Design review of an antibody Fv against a DUF3077 domain-containing protein

The starting design is an antibody Fv modelled against a largely helical face of a DUF3077 domain-containing protein from Gammaproteobacteria. All structures and outcomes here are computed predictions, and none has been verified by measurement.

Target: MLKIVPDPPSPQDHAHFLEDTLVRALEYAFCALTVANQAVQLKPRSPGAILMLAAAHEMEAVRTLLESALAQVQHSAQTPSEPPTLH

Starting design: VH: QVQLVQSGAEVKKPGSSVKVSCKASGGLFNSLFTHWVRQAPGQGLEWIGRILPRYNVIKYNQKFKGRATITADKSTSTAYMELSSLRSEDTAVYYCARHALPLLSIMAYWGQGTLVTVSS VL: QIQLTQSPSSLSASVGDRVTITCSASSSVDEIYWYQQKPGKAPKAWIYYTDELASGVPSRFSGSGSGTDYTLTISSLQPEDFATYYCQQDSSFPYTFGGGTKVEIK

In silico complex, binder last:
Amino acid sequence: MLKIVPDPPSPQDHAHFLEDTLVRALEYAFCALTVANQAVQLKPRSPGAILMLAAAHEMEAVRTLLESALAQVQHSAQTPSEPPTLH
Amino acid sequence: QVQLVQSGAEVKKPGSSVKVSCKASGGLFNSLFTHWVRQAPGQGLEWIGRILPRYNVIKYNQKFKGRATITADKSTSTAYMELSSLRSEDTAVYYCARHALPLLSIMAYWGQGTLVTVSS
Amino acid sequence: QIQLTQSPSSLSASVGDRVTITCSASSSVDEIYWYQQKPGKAPKAWIYYTDELASGVPSRFSGSGSGTDYTLTISSLQPEDFATYYCQQDSSFPYTFGGGTKVEIK
């Protein structure tokens, strides 16, 4: 019995996979921030709301890092002559 | 309430191009995917591609790559789909469609459709 | 590309009948979405994530399945259910739709 074998990924398929993964992560971050902000509005200024705002602040930082990573992936796909930066 | 309003019907010659617009009302245009789907007369649905305007993330059905160009204007909440090198088999109703929320991967809102007729 | 084959392509049934529409994928998919389309109208979201009814969809509709085989069932067909139903997958690009199942009331 023959199995269906997908085509091997190309280098551009890997860049699109990373882009799709980062967009998915950003969608999760958006939903988490939306839920956190709604929870704050239920009981503003409560101790729970203060903790939720702190968590939202950390999630906004995660969103910023994800956005930076997405921009890097998009830039590399448009300008392949630029070498990756090592740290 | 979200509404998607598309540009009017067009009649085109083979070899020409068409650009269909889709203006969204309500919020979240920048943060949600807008899809383009077409339906030839008496036939089923065919996905053309999608755009996420906030990050300009665009994906095309390979069938249309090289002929379709999907863009968005964030300031007017309007998505566009341009199809070039038109042929008679491109005659179809073209729809824009949008997700209701992030992570809810269904095309919840649909435009009214734009009939594009390609004839000599 | 994942092909979705719907069966039957059309059917006629009486009010009150149980109607089952199948959607078969050429390779495994994670979820199937269903749309209802009436003549001259845009499609409407009907069932998402295989078995979750969209807002306003009557409880006589249900969805099920996994892997390559999925179904939409109408437990007791009503006159307003006359439409064409499309399945759709988003597990692999390009997104694809089934060919549609036209449901007619007799």
């Amino acid at each position: 019995m023959l199995k269906i074998v997908p085509d091997p990924p190309s280098p551009q398929d890997h860049a699109h996979f990373l882009e799709d993964t980062l967009v998915r992560a950003l969608e999760y971050a958006f939903c988490a921030l939306t839920v956190a902000n709604q929870a704050v509005q239920l009981k503003p200024r409560s101790p729970g709301a203060i903790l939720m705002l702190a968590a939202a602040h950390e999630m906004e930082a995660v969103r910023t890092l994800l956005e930076s990573a997405l921009a890097q992936v998009q830039h590399s796909a448009q300008t392949p002559s630029e070498p990756p930066t090592l740290h | 309430q979200v509404q998607l309003v598309q540009s009017g019907a067009e009649v085109k010659k083979p070899g020409s191009s068409v650009k269909v617009s889709c203006k969204a009302s309500g919020g979240l245009f920048n943060s949600l995917f807008t899809h383009w789907v077409r339906q030839a007369p008496g036939q089923g649905l065919e996905w053309i591609g999608r755009i996420l305007p906030r990050y300009n993330v665009i994906k095309y059905n390979q069938k249309f790559k090289g002929r379709a160009t999907i863009t968005a204007d964030k300031s007017t909440s309007t998505a566009y789909m341009e199809l070039s090198s038109l042929r008679s088999e491109d005659t179809a109703v073209y729809y824009c469609a949008r997700h209701a929320l992030p992570l809810l991967s269904i095309m919840a809102y649909w435009g009214q459709g734009t009939l594009v007729t390609v004839s000599s | 590309q994942i092909q979705l084959t719907q069966s039957p392509s059309s059917l006629s049934a009486s009010v009150g009948d149980r109607v089952t529409i199948t959607c078969s994928a050429s390779s495994s998919v994670d979820e199937i979405y269903w749309y209802q389309q009436k003549p001259g109208k845009a499609p409407k979201a009907w069932i998402y994530y295989t078995d979750e009814l969209a807002s306003g969809v009557p409880s006589r509709f249900s969805g099920s399945g996994s892997g390559t085989d999925y179904t939409l069932t109408i437990s007791s067909l009503q006159p307003e259910d006359f439409a064409t139903y499309y399945c759709q997958q988003d597990s692999s690009f390009p997104y694809t739709f089934g060919g549609g199942t036209k449901v007619e009331i007799k």

Numbering is sequential along each chain, and binder residues are labelled heavy or light. The heavy chain makes the main contacts at the start. In CDR-H3, heavy Pro102 lies against target Glu27, Phe30 and Cys31, and heavy Leu103 against target Arg24, Glu27, Tyr28 and Cys31. Heavy Phe33, Leu52 and Val57 gather around target Val23, with the valine also reaching target Glu19 and Leu70. Heavy Tyr55 rests on target Leu26, Glu67 and Leu70, and makes a hydrogen bond to that glutamate and a backbone hydrogen bond with target Gln74. Heavy Lys59 forms a salt bridge with target Asp20, and heavy Arg54 forms one with target Glu67 while sitting near the like charge of target Arg63. This design is the first baseline.

Variant 1. Let's talk about heavy Leu101Gln with light Glu31Tyr. The pair is predicted to help binding greatly. Neither old side chain keeps a consistent contact with the target. The glutamine, in CDR-H3, now lies against target Leu2, and the tyrosine, in CDR-L1, grazes target Pro6. The Fv also repositions, and heavy Leu28 meets target Phe30. Engaging the target's N-terminal segment may help, as may removing a negative charge from a binder facing an acidic site, but neither swap is tested alone. Both enter the baseline.

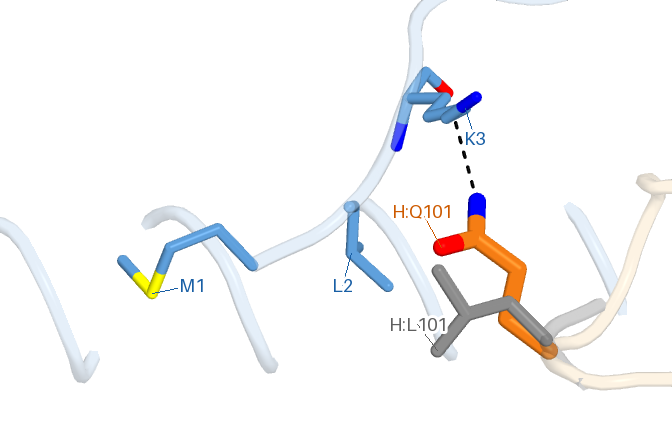
Heavy Leu101Gln near target Met1, Leu2 and Lys3, with the old binder laid onto the new pose, the old side chain gray, the new one orange and target residues blue. These views use one predicted model apiece and draw its polar contacts as dashes; only those that persist from model to model count as bonds in the text.

Variant 2. For light Phe93Arg, the predicted effect is favorable for binding. The phenylalanine in CDR-L3 only brushes target Asp20, whereas arginine forms a salt bridge with it. Heavy Lys59 meanwhile trades target Asp20 for Glu19. Each of these neighboring acids now has its own positive partner, which probably accounts for the gain. The swap is carried forward.

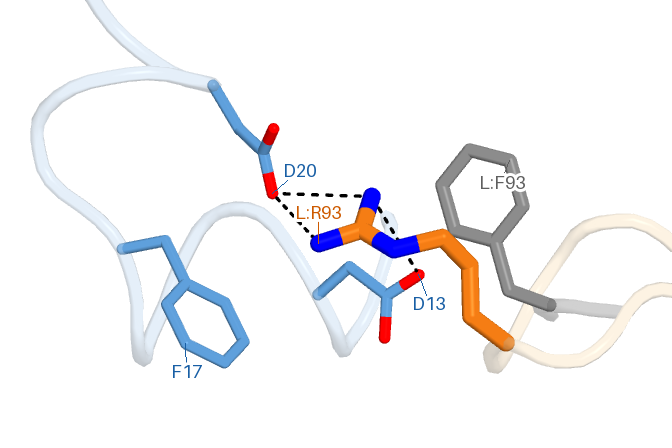
Light Phe93Arg with target Asp13, Phe17 and Asp20.

Variant 3. Light Asp30Leu, when placed in the baseline, shifts predicted binding sharply for the worse. The aspartate in CDR-L1 has only a glancing contact with target Pro9. Leucine finds no lasting partner, and the Fv moves on the target. So small a lost contact does not explain so large a penalty, though the aspartate may help shape its loop. The baseline stands.

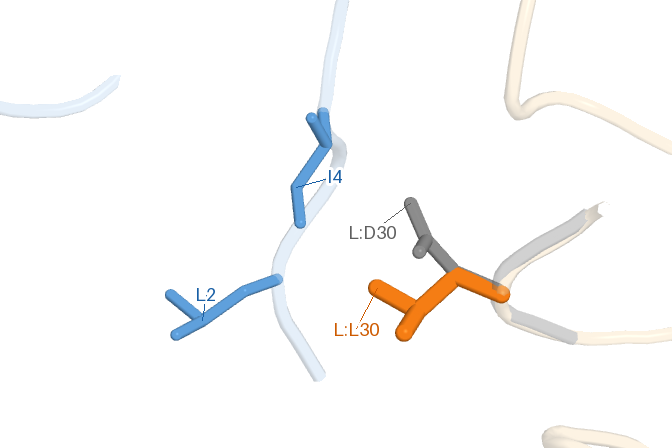
Light Asp30Leu near target Leu2 and Ile4, with the old binder laid onto the new pose.

Variant 4. Consider heavy Val57Lys with heavy Lys59His. Together they are predicted to hurt binding badly. In the baseline, this CDR-H2 valine fits against target Glu19, Val23 and Leu70, and the lysine pairs with target Glu19. The variant cannot be placed reliably, so its contacts are unknown. Plausibly, one swap pushes a long, charged side chain into a mostly nonpolar spot while the other replaces a salt-bridge partner with a shorter, largely neutral one. Neither is kept.

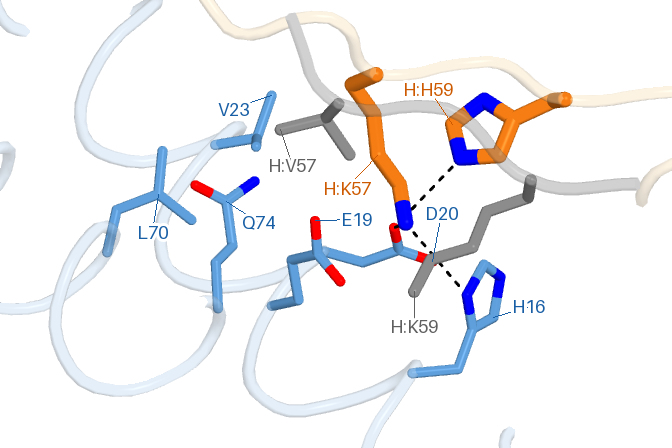
Heavy Val57Lys and Lys59His with target His16, Glu19, Asp20, Val23, Leu70 and Gln74.

Variant 5. For heavy Arg54Glu with light Arg93Tyr, the computed effect is strongly unfavorable for binding. The two arginines form salt bridges with target Glu67 and Asp20, respectively, and the variant has no dependable pose. Glutamate would be expected to repel target Glu67, and tyrosine cannot balance the charge of target Asp20. How the loss divides between them is unknown, and both are dropped.

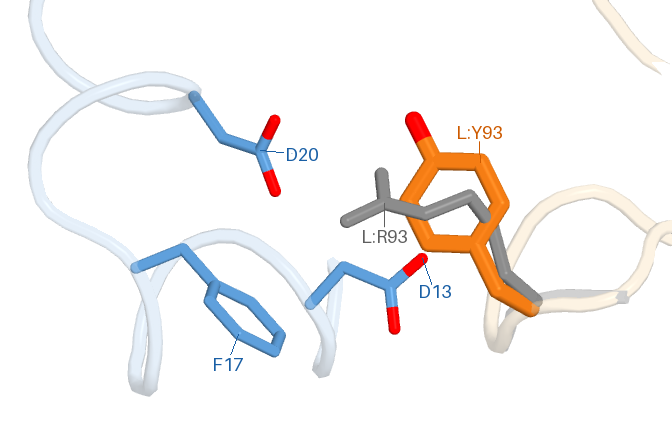
Light Arg93Tyr near target Asp13, Phe17 and Asp20, with the variant laid onto the earlier design's pose.

Variant 6. Heavy Val57Arg, introduced into the baseline alone, makes predicted binding far worse. The position of the Fv becomes uncertain, even with heavy Lys59 intact. Although target Glu19 offers a negative charge nearby, the space beside target Val23 and Leu70 seems to suit a compact hydrophobic residue. That reading also fits the lysine in variant 4. Valine stays.

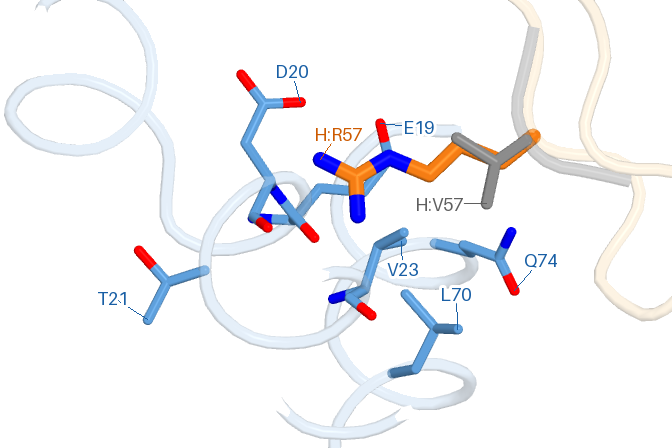
Heavy Val57Arg near target Glu19, Asp20, Val23 and Leu70, with the variant laid onto the earlier design's pose.

Variant 7. Let's look at light Arg93His with light Tyr95Arg. The pair is predicted to hurt binding. Histidine loses the salt bridge to target Asp20, and neither tyrosine nor arginine at light 95 engages the target consistently. Heavy Lys59 returns to target Asp20 and gives up Glu19. A positive charge elsewhere in CDR-L3 apparently cannot replace one that reaches the acid, although either swap could contribute to the loss. The baseline is unchanged.

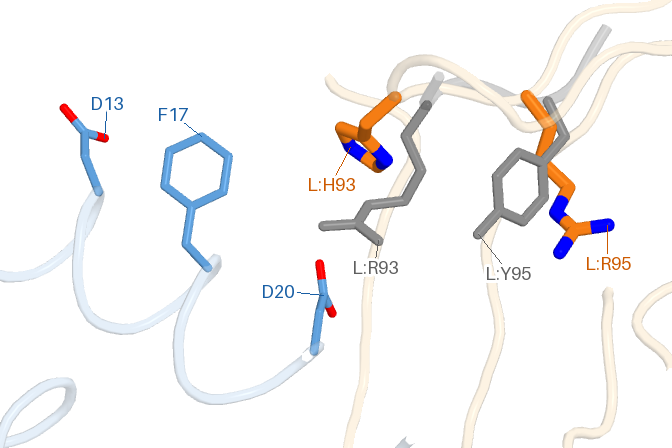
Light Arg93His and Tyr95Arg with target Asp13, Phe17 and Asp20.

Variant 8. For heavy Pro102Val, the modelled effect is unfavorable for binding. Valine meets the same target residues as proline: Glu27, Phe30 and Cys31. However, the Fv settles differently, and heavy Leu103 loses the backbone hydrogen bond it makes with target Glu27 in the baseline. Heavy Lys59 gains a salt bridge to target Asp20, which does not make up the difference. Proline restricts the backbone and probably holds CDR-H3 in a shape that suits this helix, so it remains.

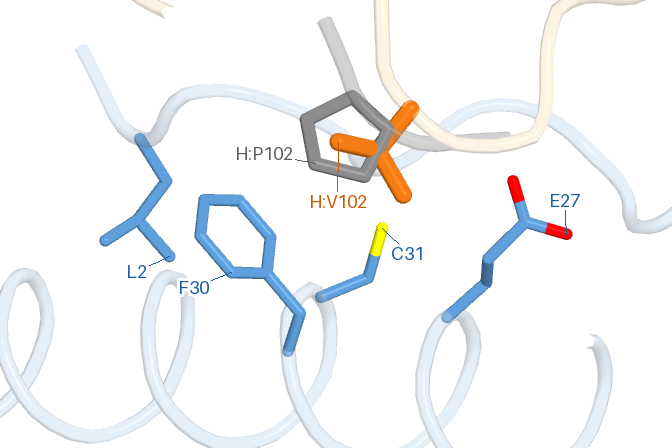
Heavy Pro102Val with target Leu2, Glu27, Phe30 and Cys31.

Variant 9. Heavy Phe33Leu, when placed in the baseline, shifts predicted binding unfavorably. The CDR-H1 phenylalanine rests against target Val23, and leucine does not maintain that contact. Heavy Lys59 again picks up target Asp20 without rescuing the variant. Both side chains are hydrophobic, so the reach and flat surface of the ring are the likely difference. The swap is not retained.

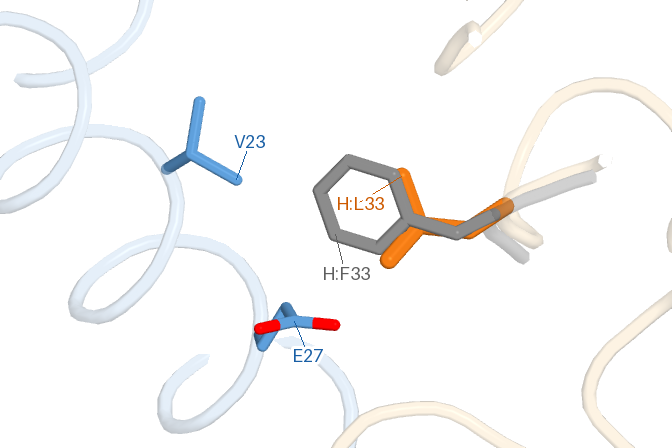
Heavy Phe33Leu with target Val23 and Glu27.

Variant 10. Take light Ser91Leu. It is expected to hurt binding. The serine in CDR-L3 lightly contacts target Pro11 and Gln12, while leucine holds no regular contact. The binding pose changes, and heavy Leu52 comes away from target Val23. Extra bulk here may disturb how the whole Fv sits, which would explain a light-chain swap costing a heavy-chain contact. Serine is kept.

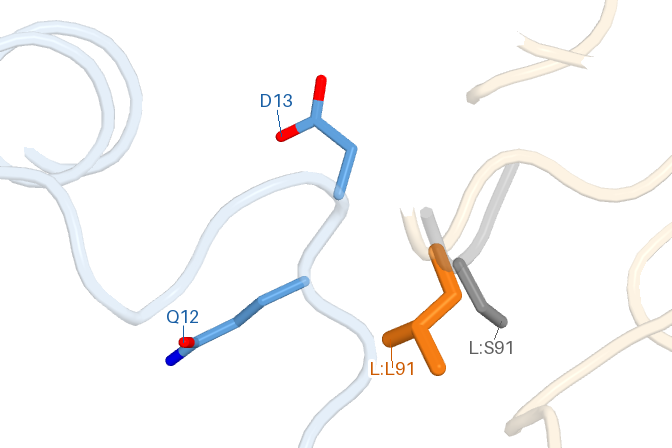
Light Ser91Leu with target Gln12 and Asp13.

Variant 11. For heavy Gln101Tyr with heavy Leu103Val, the predicted effect is strongly unfavorable for binding. In the baseline, the glutamine lies against target Leu2 and hydrogen bonds to the backbone of target Lys3. The leucine covers target Glu27, Tyr28 and Cys31 and makes its backbone hydrogen bond. No trustworthy arrangement emerges for the variant. Tyrosine may be unable to copy the amide's bond, and the shorter, beta-branched valine may fit the helix poorly, but these effects are not separated. Neither swap goes forward.

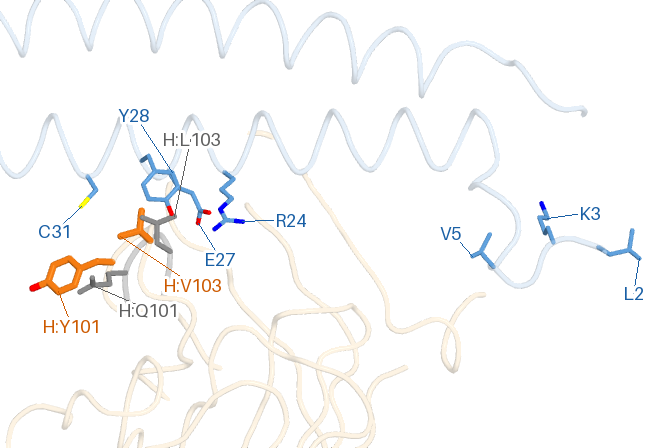
Heavy Gln101Tyr and Leu103Val with target Leu2, Lys3, Val5, Arg24, Glu27, Tyr28 and Cys31.

Variant 12. Heavy Tyr55Ile and heavy Leu103Tyr, placed together in the baseline, greatly weaken predicted binding. The modelled complex is too uncertain to assign new contacts. Isoleucine lacks the ring that spans target Leu26, Glu67 and Leu70, and its side chain cannot hydrogen bond to the glutamate. Tyrosine at heavy 103 may be too large beside target Tyr28 and Cys31. Both replacements of that leucine come with a second swap, so its own tolerance is unresolved. The baseline holds.

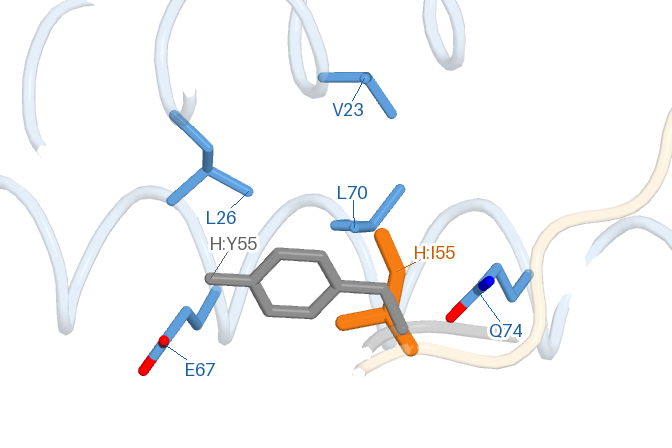
Heavy Tyr55Ile near target Val23, Leu26, Glu67, Leu70 and Gln74, with the variant laid onto the earlier design's pose.

Variant 13. Let's turn to heavy Pro102His. It is predicted to hurt binding severely. Proline sits against target Glu27, Phe30 and Cys31, and with histidine the Fv has no well-defined placement. Like valine in variant 8, histidine removes the backbone restraint. It also brings a larger, polar ring, which may be why it fares worse. Proline stays in the baseline.

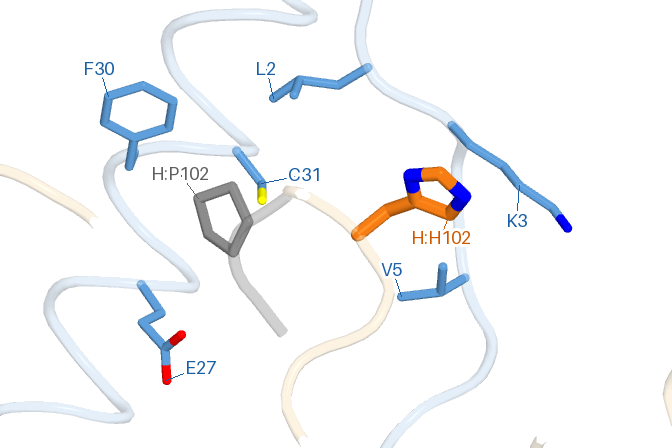
Heavy Pro102His near target Leu2, Glu27, Phe30 and Cys31, with the variant laid onto the earlier design's pose.

Variant 14. For light Tyr95Lys, the computed effect is unfavorable for binding. Neither side chain has a persistent target contact, so direct interactions do not explain the result. Elsewhere, heavy Leu28 leaves target Phe30 and heavy Leu52 leaves target Val23, while heavy Lys59 gains a salt bridge to target Asp20. The tyrosine may support the binding loops from within the Fv, and its removal could have contributed in variant 7 too. The swap is set aside.

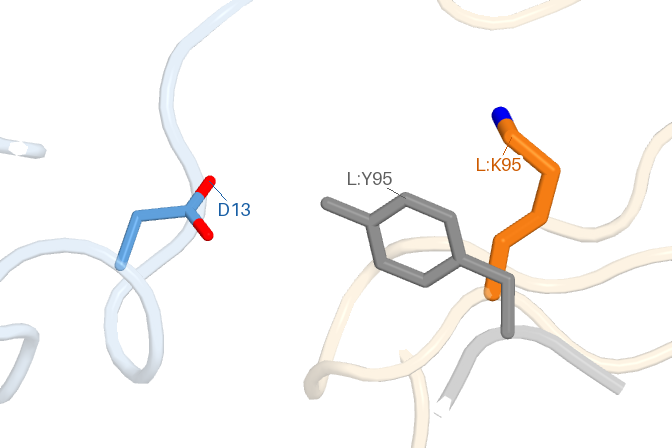
Light Tyr95Lys with target Asp13.

Variant 15. Heavy Ser31Met and heavy Arg54Lys, when placed in the baseline, shift predicted binding favorably. The CDR-H1 serine touches only target Phe30, while methionine extends across target Leu26, Glu27 and Phe30. In CDR-H2, lysine merely skims target Glu67, giving up the arginine's salt bridge but also its close approach to target Arg63. Broader packing, less repulsion or both could explain the gain. The two swaps are carried forward together.

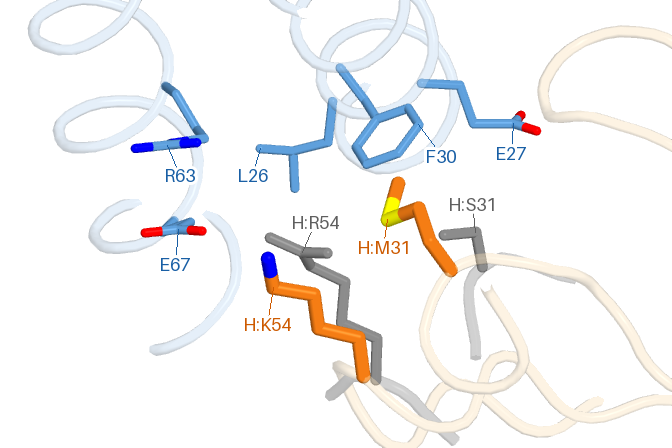
Heavy Ser31Met and Arg54Lys with target Leu26, Glu27, Phe30, Arg63 and Glu67.

The best design overall is variant 15, which carries heavy Ser31Met, Arg54Lys and Leu101Gln with light Glu31Tyr and Phe93Arg. It is predicted to bind far better than the starting design, and its interface is modelled with confidence.

Final design: VH: QVQLVQSGAEVKKPGSSVKVSCKASGGLFNMLFTHWVRQAPGQGLEWIGRILPKYNVIKYNQKFKGRATITADKSTSTAYMELSSLRSEDTAVYYCARHAQPLLSIMAYWGQGTLVTVSS VL: QIQLTQSPSSLSASVGDRVTITCSASSSVDYIYWYQQKPGKAPKAWIYYTDELASGVPSRFSGSGSGTDYTLTISSLQPEDFATYYCQQDSSRPYTFGGGTKVEIK

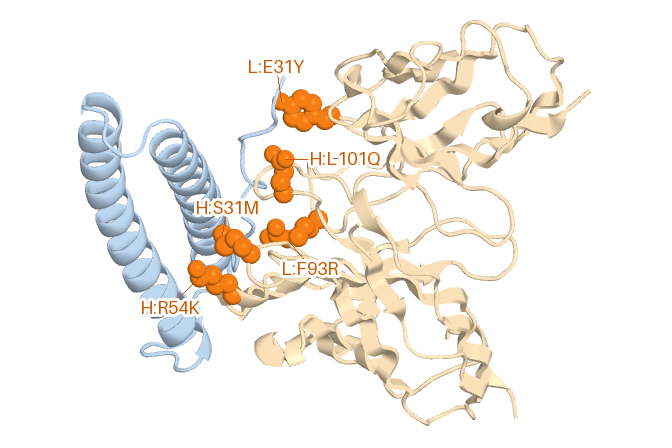
The whole final complex, with the target pale blue, the binder pale orange and the side chains that differ from the start shown as orange spheres.

Against this target, the predictions favor well-fitted hydrophobic side chains across the helices. Heavy Pro102 and Leu103 cover target Glu27, Tyr28, Phe30 and Cys31 between them, and proline is preferred to both alternatives tried. Heavy Leu28 and Met31 add packing around target Phe30. Target Val23 is best served by an aromatic ring at heavy 33 and a compact nonpolar residue at heavy 57. Heavy Tyr55 combines packing with hydrogen bonding around target Glu67, although the variants test it, like heavy Leu103 and Met31, only in paired swaps.

The predictions also favor positive charges that reach the target's acids. In the final design, heavy Lys59 bridges to target Glu19 and Asp20, and light Arg93 to target Asp7 and Asp20. The salt bridge from heavy 54, close to target Arg63, appears dispensable when lysine there accompanies heavy Met31. Heavy Gln101 and light Tyr31 are favored as a pair, though neither is among the main final contacts.

The models argue against long, charged side chains at heavy 57, replacing the proline at heavy 102, shrinking heavy 33 and, on the evidence of paired swaps, removing the charge at light 93 or reversing it at heavy 54. They also favor keeping light Asp30, Ser91 and Tyr95, where the swaps tried weaken predicted binding even though these residues have little or no contact with the target.